# Antibody contacts with an Arabis alpina leucine-rich repeat protein

Target, from the leucine-rich repeat-containing N-terminal plant-type domain-containing protein of Arabis alpina: MDGPFPIKELKDLTNLELLDLSSNRFSGSIPGRELSNLVKLKALDLSGNDFSGSVELKVFVGICELKNMQELDLSRNKLVATI

Starting antibody Fv: VH: QVQLVQSGAEVKKPGSSVKVSCKASGGTFSTKLLGWVRQAPGQGLEWVGSVVPVLDKINYARKFQGRVTITADKSSNIAYMELTSLRFEDTAVYYCARKDSIQLVQEGGPLPYQFGVWGQGTTVTVSS VL: QSALTQPPSASGSPGQSVTISCTGTYNDIGAYDSVSWYQQHAGKVPKLMIFEVSKRPSGVPDRFSGSKSGNTASLTVSGLQAEDEADYYCSSSDIKTDTMVFGGGTKLTVL

Computed backbone of the complex, before any changes:
């Protein structure tokens, strides 16, 4: 699978508990604001893709504040940290 | 490259138990559906059960309910299948297998049972 | 007894097409596109050939195709080759019980 994060296909799946797109060729930025609306999400695995851009603290904290989130994996991408 | 490496062959007596291990290397372990499938000599494939480790969501085939326990250790990337009260008809090759593509799991929805990566199999022989 | 019904055997000559059927119920085949097909050569581990009724994993030749109609799924092997001689299993998800089910298997012989 390639292309941008499939936000249009996923944003209406309000009962989603696990989203695993790992080990693909997805690129572009991670839509942290839209992901924070998936309130039942327990695990998010985006590792092993070509996602790029900076992971701002606000976006990362927003995703990690999901009440049910247990695991988040953004490793092995093209992200840069912004301090 | 995901690889699944299983524990070695076992010879067991009727009434005993066996615990087969499956170590995943490469890729993500905790978010992937992992299943156990057995094949008796000369017979077809039979699903035993599955686990999604991060969700601690475990399903068993009705036939094995009460005799099988499937667990996963996320810290070591090892899944286990334990079968108790062994009978002669439990003699089979036991495979672990894993989904290797995109996974979406919704609350209350069915698991995406599909296995693209297979372990080498573990032969369990139940003999007196 | 398997939950999905396959013919126990099928055969064809090199270059021909062979179709293997897999019949179940609404809850396992009809309602959703969850049918997979696995190839198993003698003494080898199973290999995923088709998933979600008609999709092929990377590296599987396009002469392997899948379809379904109602509660029956089909695997078609076109341009039959000697290496296609194997056992073939269909599988699906049973949405009522949230379990995986296999067909009984079909031994494909290349004449």

The site centered on the target's E17–D20 strand, its flanking loops and neighboring strand residues A43, D45 and E71. Heavy-chain CDR-H3 paired with this strand through backbone hydrogen bonds, while CDR-H1 and CDR-H2 lay across the adjoining surface. Residues are numbered sequentially along each chain.

All structures and binding changes described here are computational predictions, not experimental observations.

## CDR-H3 and the surrounding loops

Heavy-chain L55I+L104S was predicted to diminish binding sharply relative to the starting design. Heavy-chain L104 had packed against target L10 and L19, whereas serine only grazed the nearby leucines. Isoleucine at 55 kept target K42 but lost L18. Either loss of hydrophobic contact could have contributed.

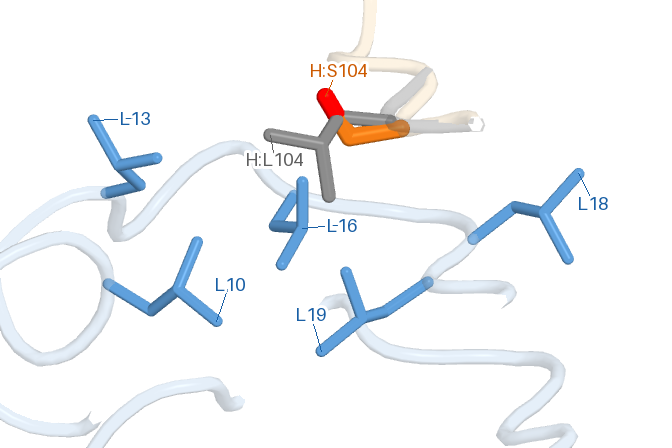
Heavy-chain L104S near target L10, L16 and L19, with the old side chain gray, the new one orange and target residues blue. These views use one predicted model apiece and draw its polar contacts as dashes; the description keeps to bonds found in a majority of the models.

Light-chain D94N+I95Y made no appreciable difference in silico. Neither CDR-L3 position held a steady contact with the target before or after mutation, which probably explains the indifference.

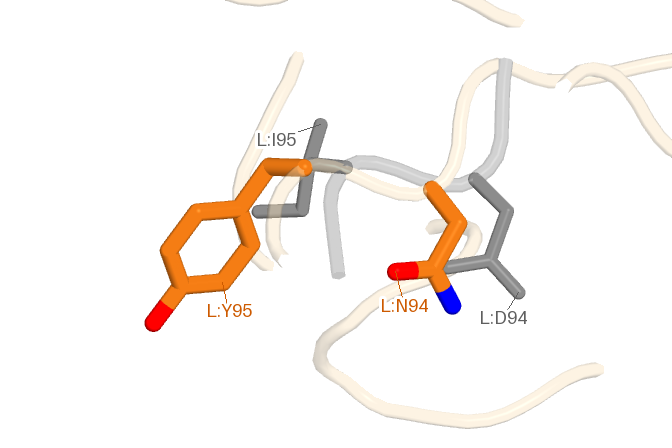
Light-chain D94N+I95Y, with no target residue close enough to be drawn.

Heavy-chain K32R+L104V was disfavored by the calculation. Arginine preserved the salt bridge to target D20 and the hydrogen bond to S22, also reaching the S22 backbone. The shorter valine retained target L10 but traded L19 for L16, and heavy-chain T31 lost its bond to target D45. Valine seemed the likelier cause, though it was not tested alone.

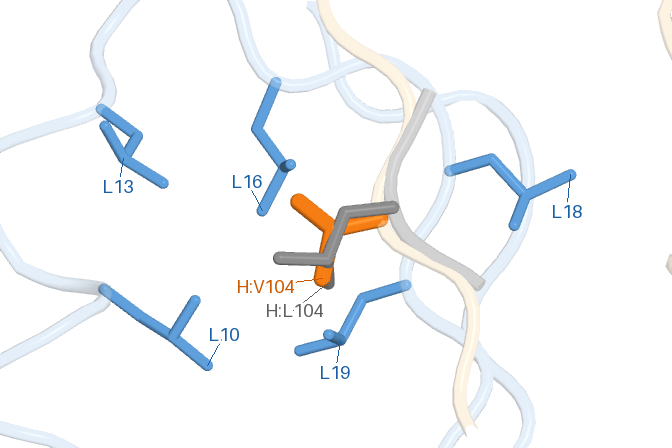
Heavy-chain L104V among target L10, L16 and L19.

Heavy-chain L104N alone also underperformed in silico. Asparagine rested against target L16 and gave up L10 and L19. Like serine and valine, it failed to pack on L19, suggesting that this hydrophobic patch needed both the reach and the nonpolar character of leucine.

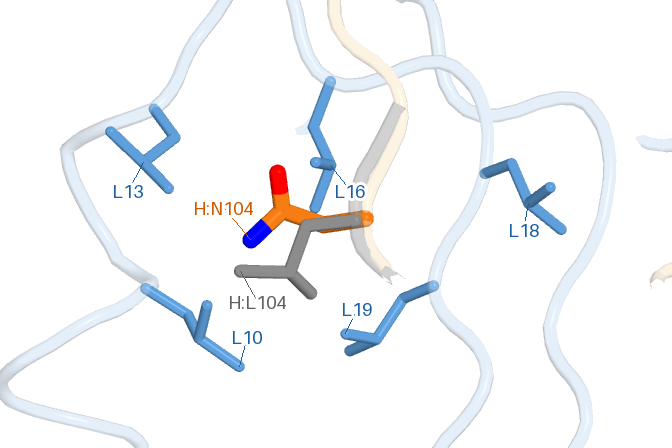
Heavy-chain L104N among target L10, L16 and L19.

## The strand face and its acidic residues

Heavy-chain T31V+V54Q left predicted binding about unchanged. Lacking a hydroxyl, valine at 31 lost the hydrogen bonds to target D20 and D45 but stayed on L18. Glutamine at 54 left target A43, remained against E71 and bonded to Q70. Other heavy-chain polar links to target D45 and E71 also disappeared, so the contacts did not readily explain the neutral result.

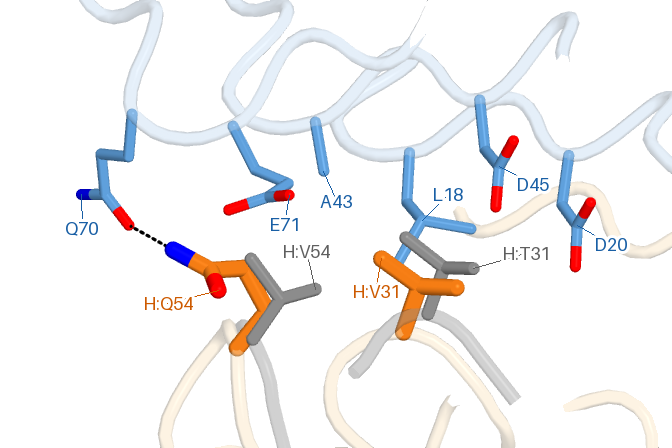
Heavy-chain T31V+V54Q beside target L18, D20, D45, Q70 and E71.

With heavy-chain Q103K+V105L, the antibody was less likely to bind, by the model. Both positions kept their backbone pairing with the target strand, and leucine still touched target L18. However, heavy-chain I102 lost target F26, L104 lost target L19, and T31 lost its bond to target D45. The new side chains may have shifted the loop.

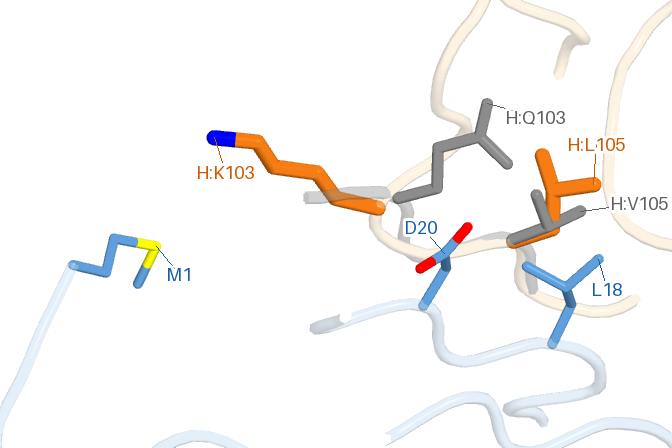
Heavy-chain Q103K+V105L near target M1, L18 and D20.

For heavy-chain L55I+I102L, the predicted effect was negative. Leucine at 102 touched the same target residues as isoleucine had: M1, L21 and F26. Isoleucine at 55 again lost target L18, hinting that its branching close to the backbone suited this surface poorly, although neither mutation was isolated.

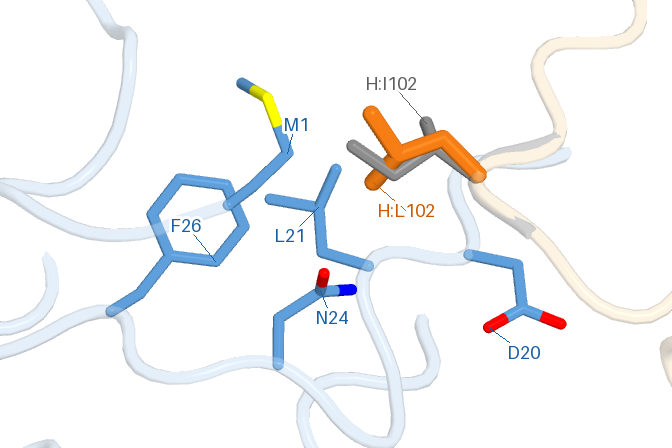
Heavy-chain I102L beside target M1, L21 and F26.

Heavy-chain T28S+S101P outperformed the starting design in silico and became the best design so far. Serine in CDR-H1 gave up threonine's packing on target D45 but kept the hydrogen bond and added one to S47. Proline brought position 101, previously without steady contact, into light touch with target D20, S22 and N24, and may have stiffened CDR-H3. Heavy-chain I102 lost target F26. The gain could not be assigned to either mutation, and both were carried forward.

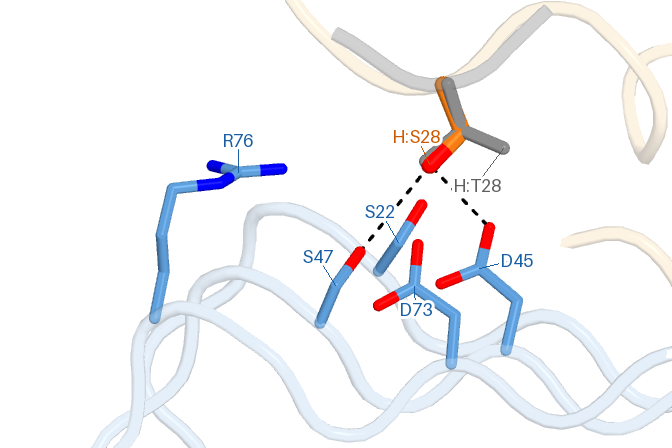
Heavy-chain T28S near target D45 and S47.

## Around target E17 and L18

Heavy-chain V54N+E107D was strongly disfavored by the calculation against this new baseline. Valine had packed on target A43 and E71, while glutamate had bonded to the target N15 backbone and formed a salt bridge with K40. The mutant could not be placed reliably on the target, so no particular contact could be blamed.

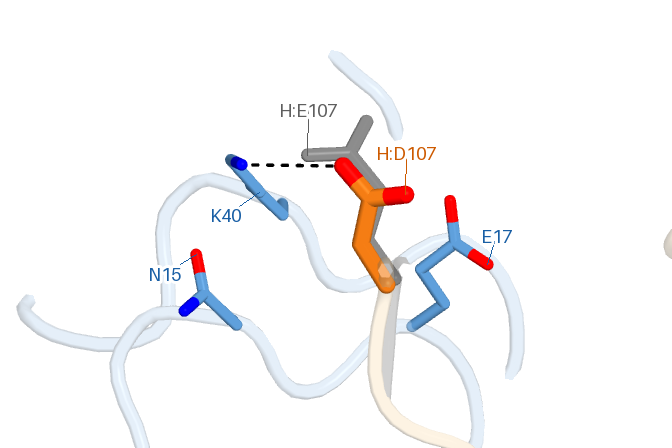
Heavy-chain E107D near target N15, E17 and K40.

Heavy-chain V105F was predicted to diminish binding greatly. Phenylalanine preserved the backbone bonds to target E17 and L18 and extended its packing from L18 to E17, while heavy-chain L55 lost a contact it had by then made with target E17. The ring may have been too bulky for this space, in keeping with the earlier result for the design carrying leucine here.

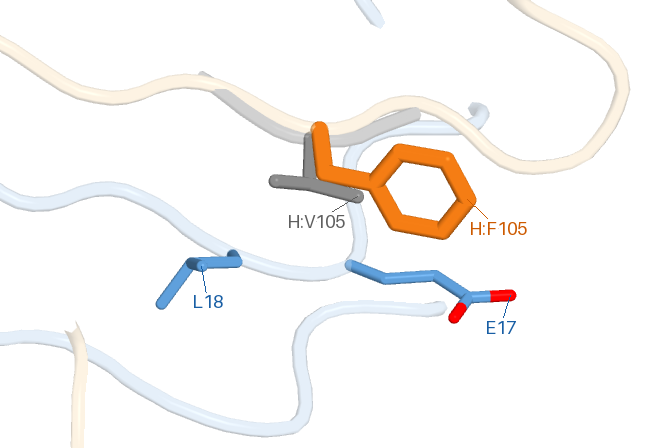
Heavy-chain V105F against target E17 and L18.

Heavy-chain Q103L was predicted to boost binding and was added to the best design so far. The backbone bond to target D20 survived, while side-chain packing moved from D20 to L18. Heavy-chain V54 also gained target L18 and P101 gained target M1, although framework K74 lost its salt bridge to target E71. Leucine plausibly helped enclose L18 in a nonpolar cluster, which polar glutamine or lysine would do less well.

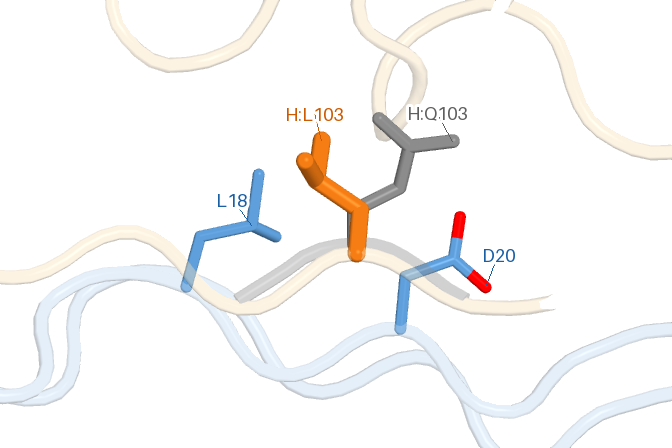
Heavy-chain Q103L beside target L18 and D20.

Heavy-chain V54K underperformed this updated design in silico. Lysine formed a salt bridge with target E71 and lay against Q70, but abandoned L18 and A43. Glutamine had been tolerated here in a double mutant, before valine reached L18, so the cost may have reflected opening the newly formed cluster.

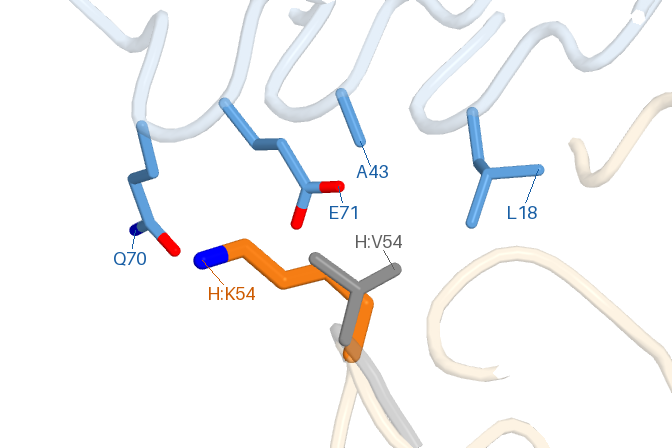
Heavy-chain V54K near target L18, A43, Q70 and E71.

The calculation likewise disfavored heavy-chain L55R. Leucine had packed on target E17, L18 and K42. Arginine gained a salt bridge to E17 but put positive charge beside K42 and, like isoleucine, lost L18. The ion pair apparently did not compensate.

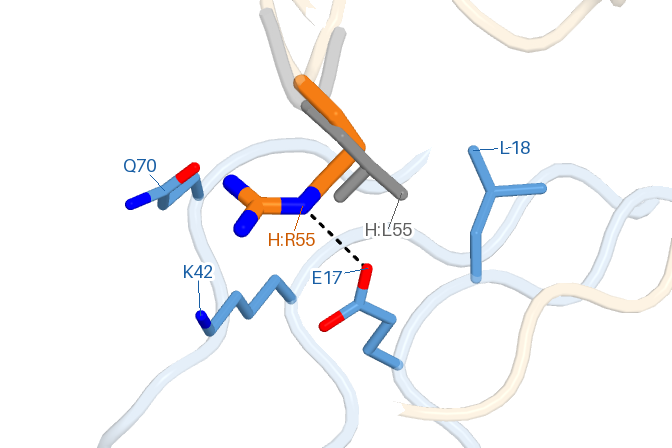
Heavy-chain L55R near target E17, L18 and K42.

The predicted effect of heavy-chain E107S was neutral, and the mutation was not retained. Serine kept the backbone bond to target N15 and packed against N15 and E17. It removed both the salt bridge to target K40 and the like-charge approach to E17, changes that may have canceled.

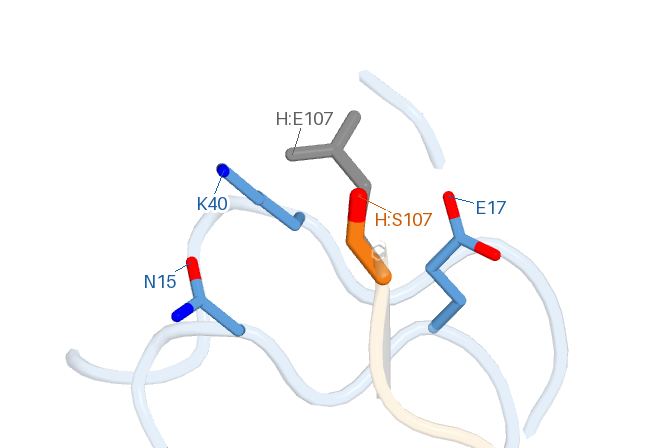
Heavy-chain E107S near target N15, E17 and K40.

Heavy-chain T31N+V105F was far less likely to bind, by the model, than the best design so far. Asparagine kept the hydrogen bond to target D45 but not to D20, and heavy-chain S28 lost its bonds to target D45 and S47. Phenylalanine packed on target E17 instead of L18. Because V105F had been strongly disfavored alone, it could have accounted for much of the decline.

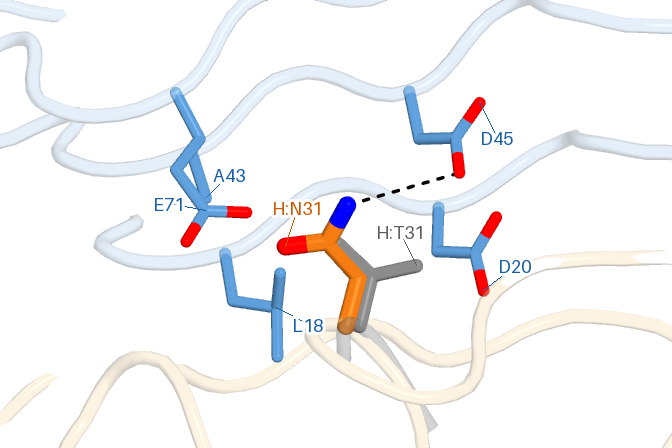
Heavy-chain T31N near target L18, D20 and D45.

## The overall interface

The best design overall carried heavy-chain T28S+S101P+Q103L. It had a confidently modeled interface and far outperformed the starting design in silico.

Final antibody Fv: VH: QVQLVQSGAEVKKPGSSVKVSCKASGGSFSTKLLGWVRQAPGQGLEWVGSVVPVLDKINYARKFQGRVTITADKSSNIAYMELTSLRFEDTAVYYCARKDPILLVQEGGPLPYQFGVWGQGTTVTVSS VL: QSALTQPPSASGSPGQSVTISCTGTYNDIGAYDSVSWYQQHAGKVPKLMIFEVSKRPSGVPDRFSGSKSGNTASLTVSGLQAEDEADYYCSSSDIKTDTMVFGGGTKLTVL

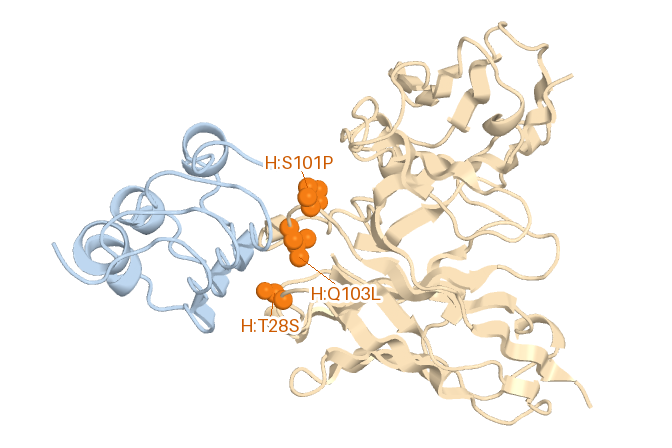
The final complex, with the target pale blue, the antibody pale orange and side chains differing from the start as orange spheres.

The predictions favored a CDR-H3 that paired with the target backbone through heavy-chain positions 103, 105 and 107, with leucine at 104 reaching target L10 and L19. Around target L18 they favored fitted aliphatic side chains: heavy-chain V54, L55, L103 and V105. Heavy-chain P101 and I102 covered the region around target M1.

On the polar side, the favored design used small hydroxyl side chains at heavy-chain 28, 30 and 31 to meet target D20, D45, S47 and E71, and a positive charge at 32 against target D20. Not every polar contact appeared essential: the salt bridge from heavy-chain 107 was dispensable, and T31V was tolerated alongside V54Q.

The predictions argued against shorter or polar residues at heavy-chain 104, aromatic bulk at 105, and trading nonpolar contact with target L18 for a salt bridge at heavy-chain 54 or 55.